# Mutating an antibody Fv against a YokE-like PH domain-containing protein

Target, a YokE-like PH domain-containing protein from unclassified Candidatus Saccharibacteria: MFNLFKKKEKLPLCASGEYNGTYNPIKDSVLSAELLFDHDSVTFLFDKGVKKDVIRRFDWSEVEGFDFNSKKEDKTVVFRTILYLKDGQITLVKPIEESNVQYGIITTLEPHYKKIRQFVAGKLNSESSK

Starting Fv, numbered sequentially along each chain: VH: EVQLEESGGGLVTPGGSLRLSCAASGYTIRNSGMSWVRQTPEKRLEWVAFISGDGSEKSYPDTVKGRFTISRDDAKNTLYLQMSSLQSEDTAMYYCTRQDFSSMDYWGRGTTLTVSS VL: QAVVTQESALTTSPGETVTLTCRSSTGAVTYLNSANWVQEKPDHLFTGLIGATSNRMAGVPVRFSGSLIGGKAALTITGAQTEDEAIYFCALQLNEQIVFGGGTKLTVL

Backbone model:
């Protein structure tokens, strides 16, 4: 059980990271990207530093899941978040410097990603009931 | 521990030029966006430049566009701000900050620029 | 020319909950405006607290939280402490620029 006493989640929930997939028009580069998880949709956008460009908005019928993992690579830990869609997936990558890995993973990133995963699972249960 | 240290500030006459540097330690700036922000004598914060993690995107407000150039040398773990055609309103404390995914988390100690005759 | 407006000063007491707000002249603040909250302490010590409206930065105490309330960005300190006495700036991404508010001086008595 995630939490014995349910808490009201503030929406939207945000996953961020570097993106280098089919929505990126520039080969051999990465873009800063975000996924915003809300009641009606998941919004995929690029973060240009001074503005955010909305690329797609997925309604929940298009979403098949959300997961995350981490892997140590040299002096960094690379967090990956994956949004599974009916027609593909979106993967965001967030490298975290080893000197701050344990604190950042334990206190902020892992609890936050677990929260998103549970939120998505709840939405998918509602969709399957329709 | 992440540290950002600005240097290169000083006293410059109007129309002059100066280059600020920001040396990072405990952190590799490669793949992270970086910004310069200044605090005026009136204690207001003003964003003055942004450079993306791979260096492909640079942005400036109209007040400095054409006069300021942000750049990075990832091999030296250093951020730069080249300033030209300096005016009295450019007088400020200049900070570098890491802007990772639009989050300005780490800030330097600042370096002072004074533009005066 | 977009203007970002914050309360000029707020006073609270240790243990109380206080909320600072950040308003845009261009309209309601959304997550696309990517609010940042930055703390300034003497002498010119700047620390990032919140990015992307609600993302607490590494090492920032859990009493600090960011949200959207009534079309404004908000920084809430739940159970304020004396060391939270500081100036708090917000910044918003507006019209392809980053625009800072004037800062809120928080006094903790």
């Amino acid at each position: 059980m995630f939490n014995l006493f349910k808490k009201k989640e503030k929406l939207p929930l945000c996953a961020s990271g570097e993106y280098n997939g089919t929505y990126n028009p520039i080969k051999d580069s990465v873009l800063s990207a975000e996924l915003l998880f809300d009641h009606d949709s998941v919004t995929f956008l690029f973060d240009k530093g001074v503005k955010k460009d909305v690329i797609r908005r997925f309604d929940w019928s298009e979403v098949e899941g959300f997961d995350f993992n981490s892997k140590k690579e040299d002096k960094t830990v690379v967090f990956r978040t994956i949004l599974y869609l009916k027609d593909g997936q979106i993967t965001l990558v967030k490298p975290i410097e080893e000197s701050n890995v344990q604190y950042g993973i334990i206190t902020t990133l892992e609890p936050h990603y677990k929260k998103i995963r549970q939120f998505v699972a709840g939405k998918l249960n509602s969709e399957s009931s329709k | 521990e992440v540290q950002l240290e600005e240097s290169g500030g000083g006293l410059v006459t109007p129309g002059g030029s100066l280059r600020l540097s920001c040396a990072a330690s405990g952190y590799t700036i490669r793949n992270s966006g970086m910004s310069w922000v200044r605090q005026t004598p009136e204690k207001r914060l003003e964003w003055v430049a942004f450079i993306s993690g791979d260096g492909s995107e640079k942005s400036y407000p109209d007040t400095v566009k054409g006069r300021f150039t942000i750049s990075r040398d990832d091999a030296k773990n250093t951020l730069y701000l080249q300033m030209s055609s300096l005016q009295s309103e450019d007088t400020a404390m200049y900070y570098c900050t890491r802007q990772d995914f639009s989050s300005m988390d780490y800030w330097g100690r600042g370096t002072t620029l004074t533009v005066s005759s | 020319q977009a203007v970002v407006t914050q309360e000029s000063a707020l006073t609270t007491s240790p243990g109380e909950t206080v909320t600072l707000t950040c308003r845009s002249s261009t309209g309601a603040v959304t997550y696309l405006n990517s609010a940042n909250w930055v703390q300034e302490k003497p002498d010119h010590l700047f620390t990032g607290l919140i990015g992307a409206t609600s993302n607490r930065m590494a090492g920032v105490p859990v009493r600090f939280s960011g949200s959207l309330i009534g079309g404004k960005a908000a920084l809430t300190i739940t159970g304020a402490q004396t060391e939270d006495e500081a100036i708090y700036f917000c910044a918003l991404q507006l019209n392809e620029q980053i625009v800072f508010g004037g800062g809120t001086k928080l006094t903790v008595l």

Every structure and binding outcome here is predicted; nothing was measured.

## Variant 1: VH Ser59→Ile, VL Tyr31→Asp, VL Ser34→Glu

What do a greasier CDR-H2 and an acidic CDR-L1 achieve?

Prediction: This variant comes out far behind the starting parent. VH Ser59 originally touches target Val50, VL Tyr31 target Leu11 and Pro12, and VL Ser34 target Lys52. No reliable pose emerges to explain the loss.

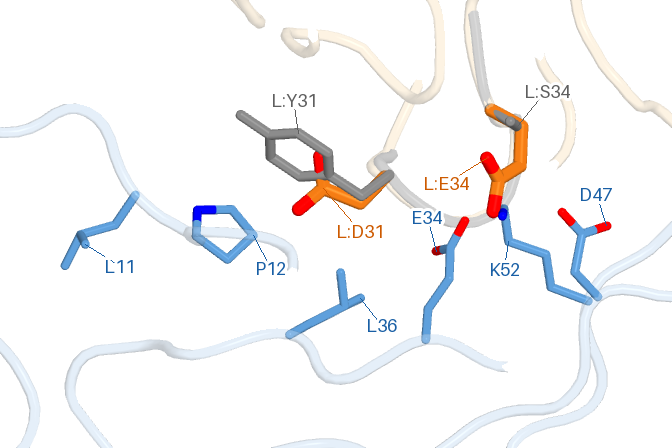
VL Tyr31→Asp and Ser34→Glu on the parent's pose near target Pro12 and Lys52, with old side chains gray, new orange and target blue. Only one of the repeated predictions is pictured each time, with dashes for its possible hydrogen bonds; the text goes by what most predictions agree on, which may be fewer bonds.

## Variant 2: VH Phe50→Trp, VH Ser102→Thr, VL Ser34→Asn

How do three modest enlargements fare?

Prediction: Much worse binding is expected. The parent's VH Phe50 meets target Gly49, and VH Ser102 hydrogen-bonds to target Asp47. Crowding is possible, but the new pose is uncertain.

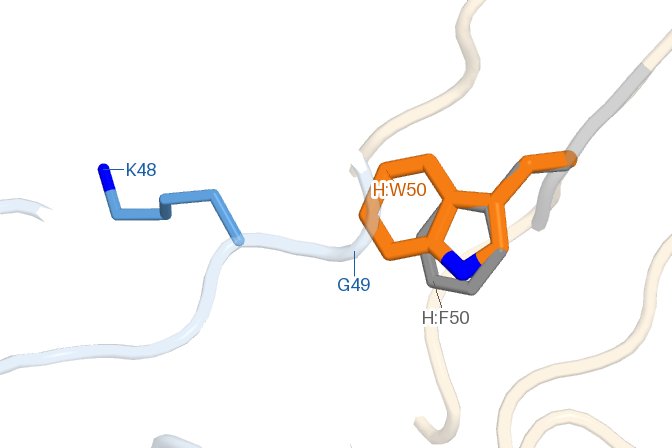
VH Phe50→Trp on the parent's pose, beside target Lys48 and Gly49.

## Variant 3: VH Gly26→Ala, VH Tyr27→Asp, VL Ile98→Phe

What if CDR-H1 gains an acid and CDR-L3 a ring?

Prediction: The predicted effect is strongly negative, with no dependable pose. Both VH positions are peripheral, whereas VL Ile98 rests against target Val50, where a ring may fit poorly.

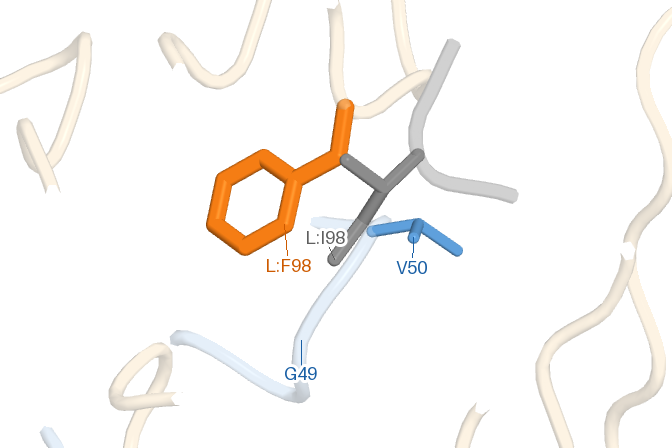
VL Ile98→Phe beside target Gly49 and Val50.

## Variant 4: VH Ser59→Thr, VH Tyr106→Asn, VL Leu32→Pro

Do two polar replacements and a CDR-L1 proline help?

Prediction: The variant falls far behind and cannot be placed reliably. VH Tyr106 only grazes the target, but VL Leu32 contacts target Lys52 and Val54; proline might distort its loop.

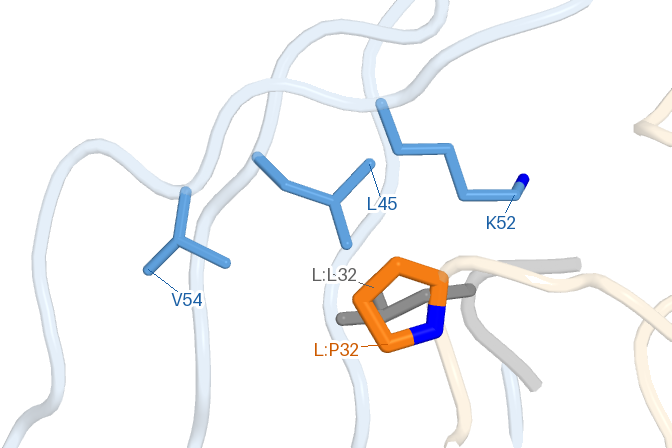
VL Leu32→Pro near target Lys52 and Val54.

## Variant 5: VH Tyr27→Arg, VH Ser59→Trp

What do charge in CDR-H1 and bulk in CDR-H2 bring?

Prediction: This pair is predicted to bind better and becomes the parent. VH Arg27 newly reaches target Glu97, while VH Trp59 covers target Lys51 as well as Val50. A broad ring plausibly suits that loop, though either mutation could be responsible.

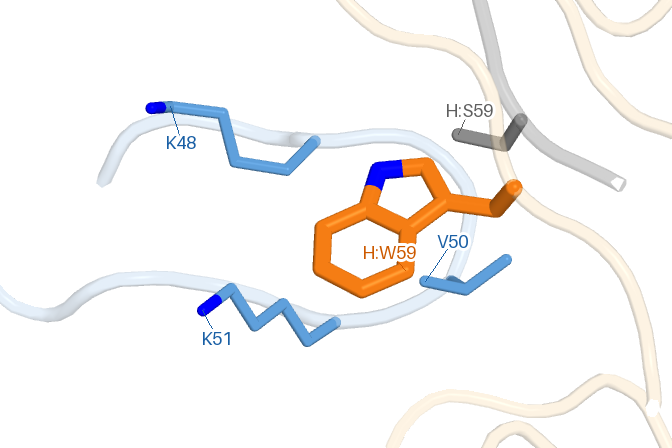
VH Ser59→Trp beside target Lys48, Val50 and Lys51.

## Variant 6: VH Phe101→Tyr, VL Asn55→Gln, VL Gln93→Phe

What follows from redistributing polar groups across three loops?

Prediction: Modelled binding is much worse. In the parent, VH Phe101 lies against target Ser16, Gly17 and Ser32, VL Asn55 brushes target Cys14, and VL Gln93 hydrogen-bonds to the target backbone at Gly49 and Lys51. Without a trustworthy pose, the cause stays open.

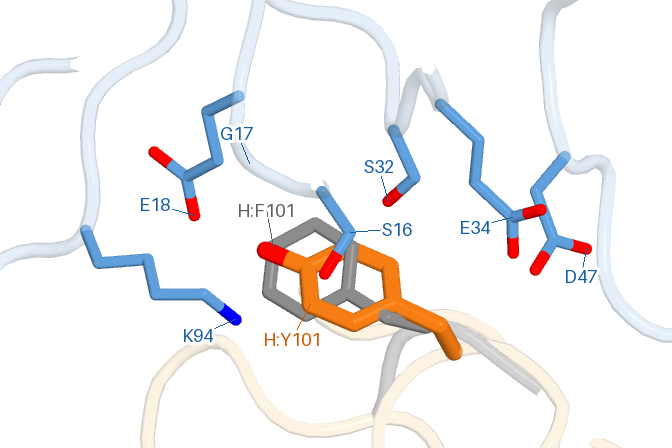
VH Phe101→Tyr near target Ser16, Gly17 and Ser32.

## Variant 7: VH Arg27→Leu, VH Phe101→Tyr, VL Tyr31→Asn

How does that CDR-H3 tyrosine fare in different company?

Prediction: The variant comes out ahead, and all three mutations carry forward. VH Tyr101 adds a hydrogen bond to target Glu18. VH Leu27 releases target Glu97, and the smaller VL Asn31 keeps target Pro12 and Leu36 but loses Cys14. New hydrogen bonds elsewhere may contribute: VH Ser102 to target Glu34, and VL Asn55 to target His112.

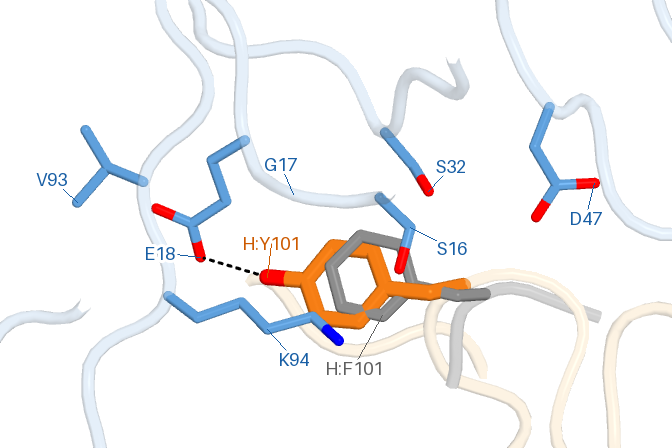
VH Phe101→Tyr near target Glu18 and Lys94.

## Variant 8: VL Thr53→Ser, VL Asn55→Ser, VL Glu96→Leu

What happens with a trimmed CDR-L2 and an uncharged CDR-L3?

Prediction: It is predicted to bind far worse. The serines lose their hold on target Pro12, Cys14 and His112, probably for lack of reach. VL Leu96 touches target Val50 and Lys51 but cannot replace glutamate's salt bridge to that lysine.

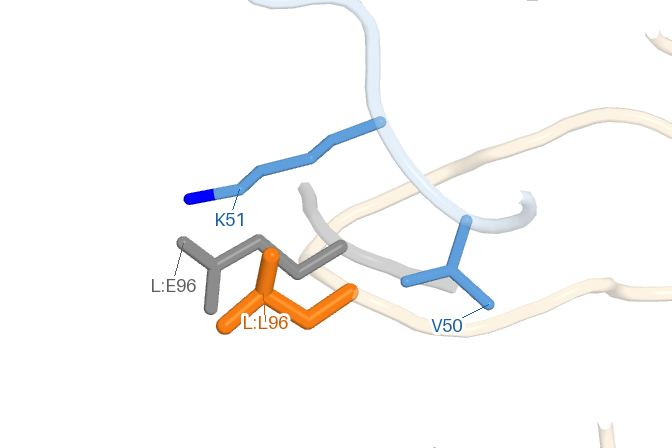
VL Glu96→Leu beside target Val50 and Lys51.

## Variant 9: VH Tyr101→Phe, VL Ser54→Thr, VL Gln93→Phe

Does a less polar interface suit this target?

Prediction: The predicted effect is positive, giving a new parent. VH Phe101 loses the bond to target Glu18 but touches Asp47. VL Thr54 keeps its hydrogen bond to target Pro12's backbone and adds packing along Lys10–Pro12. VL Phe93 gives up hydrogen bonds and lies against target Lys52 as well as Val50. Together, the packing gains may outweigh the lost bonds.

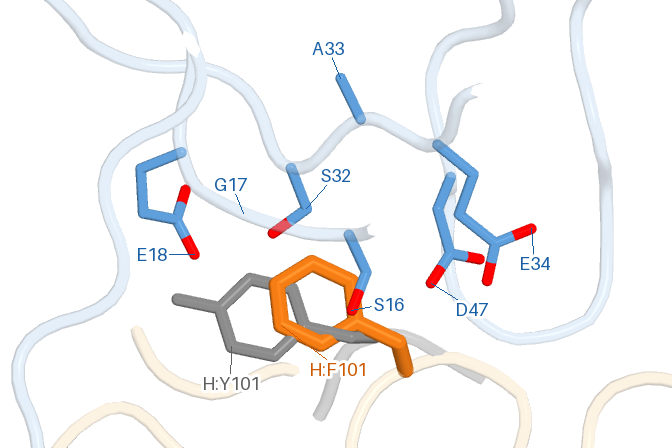
VH Tyr101→Phe near target Glu18 and Asp47.

## Variant 10: VH Phe101→Gln, VL Ala52→Val

Can an amide replace the CDR-H3 ring while CDR-L2 grows?

Prediction: This pair lands far behind. Of five target residues touching VH Phe101, glutamine retains only Ser16. VL Val52 still meets target Cys14, so the missing ring seems the likelier cause.

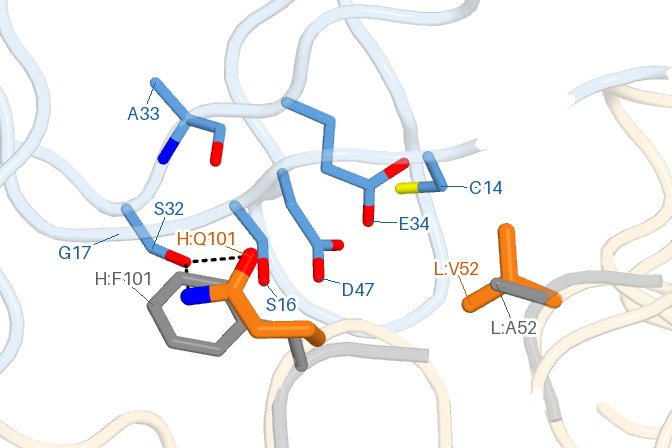
VH Phe101→Gln and VL Ala52→Val near target Ser16 and Cys14.

## Variant 11: VH Trp59→Ser, VL Asn55→Gln, VL Ile98→Leu

What comes of one reversion and two conservative swaps?

Prediction: Expected binding is much worse. VH Ser59 and VL Leu98 only skim target Val50, and tryptophan's hydrogen bond to target Lys48's backbone disappears. VL Gln55 preserves asparagine's contacts, suggesting the damage lies around the target's Val50 loop.

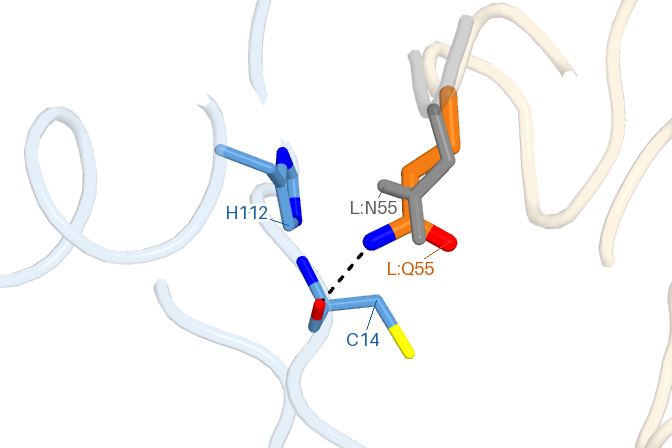
VL Asn55→Gln beside target Cys14 and His112.

## Variant 12: VH Asp100→Asn, VH Ser102→Gln, VL Ala58→Gly

How do two CDR-H3 amides and a CDR-L2 glycine perform?

Prediction: Their predicted effect is sharply negative, and the pose moves. Neutral VH Asn100 forfeits the salt bridge to target Lys94. The longer VH Gln102 swaps hydrogen bonds with target Glu34 and Lys52 for one to Gly49's backbone. VL position 58 stays marginal.

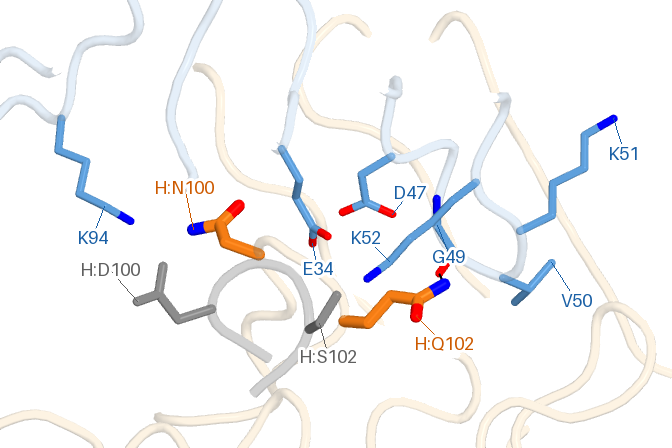
VH Ser102→Gln and Asp100→Asn near target Glu34, Lys52 and Lys94.

## Variant 13: VH Phe101→Pro, VL Ala52→Pro, VL Ala58→Ile

What do two prolines and an isoleucine change?

Prediction: The variant trails the parent by far. VH Pro101 keeps only target Ser32 and Asp47, and neighbouring CDR-H3 hydrogen bonds vanish, perhaps through backbone strain. VL Pro52 retains target Cys14, while VL Ile58 reaches target Gly104.

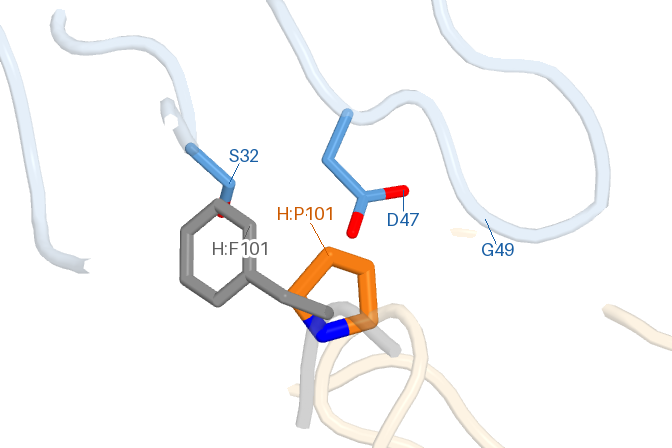
VH Phe101→Pro near target Ser32 and Asp47, with the parent overlaid on the new pose.

## Variant 14: VL Ala52→Ile, VL Asn55→Gln, VL Ala58→Gln

Is a bulkier CDR-L2 useful?

Prediction: Far worse binding is predicted. VL Ile52 and Gln55 touch target Cys14, and VL Gln58 reaches target Tyr103, but the hydrogen bonds to target Cys14 and His112 disappear. Glutamine keeps them in variant 11, so combined bulk may be responsible.

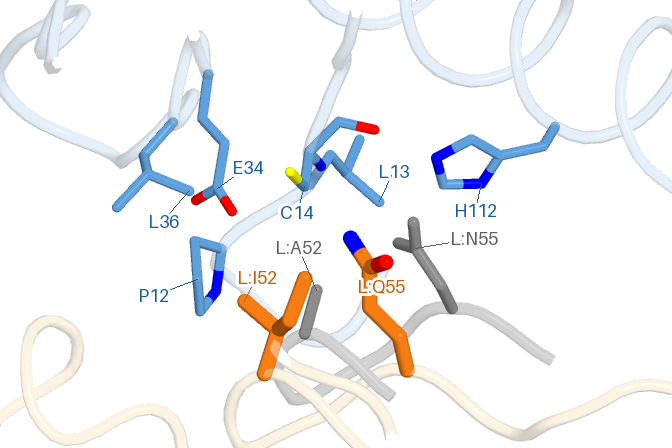
VL Asn55→Gln and Ala52→Ile near target Cys14 and His112.

## Variant 15: VH Phe50→Tyr, VL Ser34→Pro, VL Asn55→Asp

How do an added hydroxyl, a proline and an acid combine?

Prediction: They come out far behind, with no convincing pose. Aspartate lacks asparagine's side-chain donor for target Cys14's backbone, though a hydroxyl near target Val50 or a stiffened CDR-L1 could also matter.

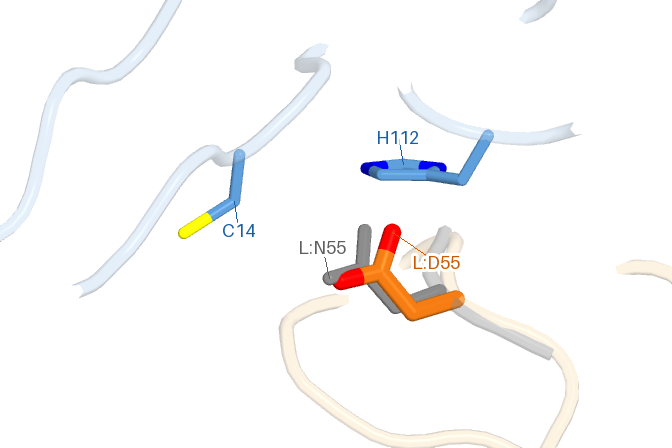
VL Asn55→Asp on the parent's pose, beside target Cys14 and His112.

## Variant 16: VL Asn31→Tyr, VL Thr53→Val

What if CDR-L1 regains its ring and CDR-L2 sheds a hydroxyl?

Prediction: The predicted effect is heavily negative. VL Tyr31 trades a hydrogen bond with target Asp38 for bonds to Glu34 and Lys52, possibly competing with VH Ser102, whose backbone bond moves to target Asp47. VL Val53 leaves target Pro12, and VH Asp100 loses its salt bridge.

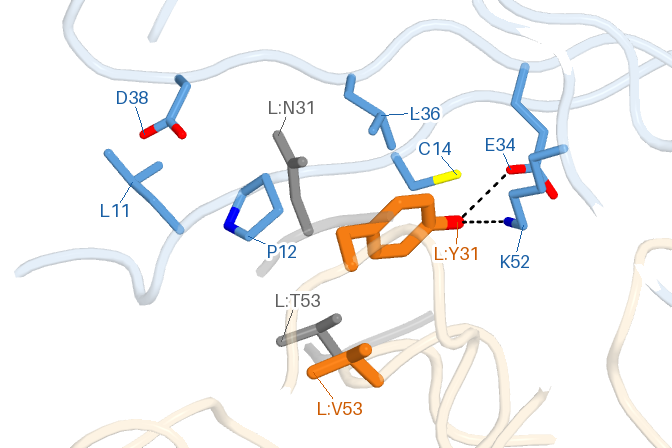
VL Asn31→Tyr and Thr53→Val near target Pro12, Glu34 and Asp38.

## What this target wants

Variant 9 is best overall and is predicted to bind far better than the start, with a confidently modelled interface. It carries VH Tyr27→Leu and Ser59→Trp, plus VL Tyr31→Asn, Ser54→Thr and Gln93→Phe.

Final Fv: VH: EVQLEESGGGLVTPGGSLRLSCAASGLTIRNSGMSWVRQTPEKRLEWVAFISGDGSEKWYPDTVKGRFTISRDDAKNTLYLQMSSLQSEDTAMYYCTRQDFSSMDYWGRGTTLTVSS VL: QAVVTQESALTTSPGETVTLTCRSSTGAVTNLNSANWVQEKPDHLFTGLIGATTNRMAGVPVRFSGSLIGGKAALTITGAQTEDEAIYFCALFLNEQIVFGGGTKLTVL

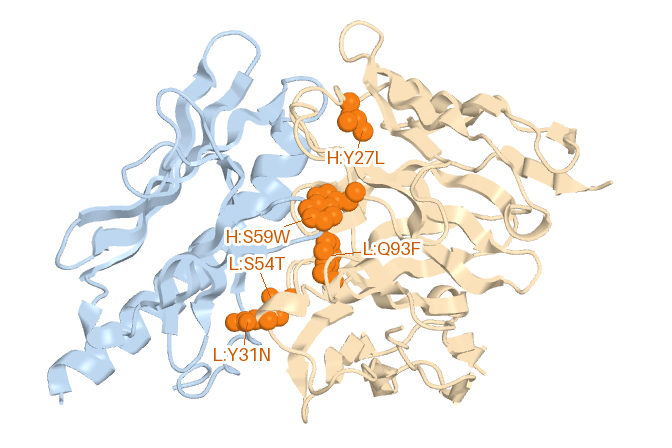
The final complex, target pale blue and binder pale orange, with mutated side chains as orange spheres.

Because mutations come in groups, individual preferences are inferences. The predictions favor surrounding target Val50 with hydrophobic side chains: VH Trp47, Phe50 and Trp59, and VL Phe93 and Ile98. They also favor an aromatic at VH 101 against the target's strands, and acids at VH 100 and VL 96 facing target Lys94 and Lys51, respectively.

Compact polar residues complete the interface: VH Ser102 at target Glu34, VL Asn31 at target Asp38, VL Thr53 and Thr54 at target Pro12, and VL Asn55 at target Cys14 and His112. The predictions disfavor combinations that introduce loop prolines, neutralize those acids, remove the VH 101 ring, loosen packing around target Val50, or broadly shrink or enlarge CDR-L2.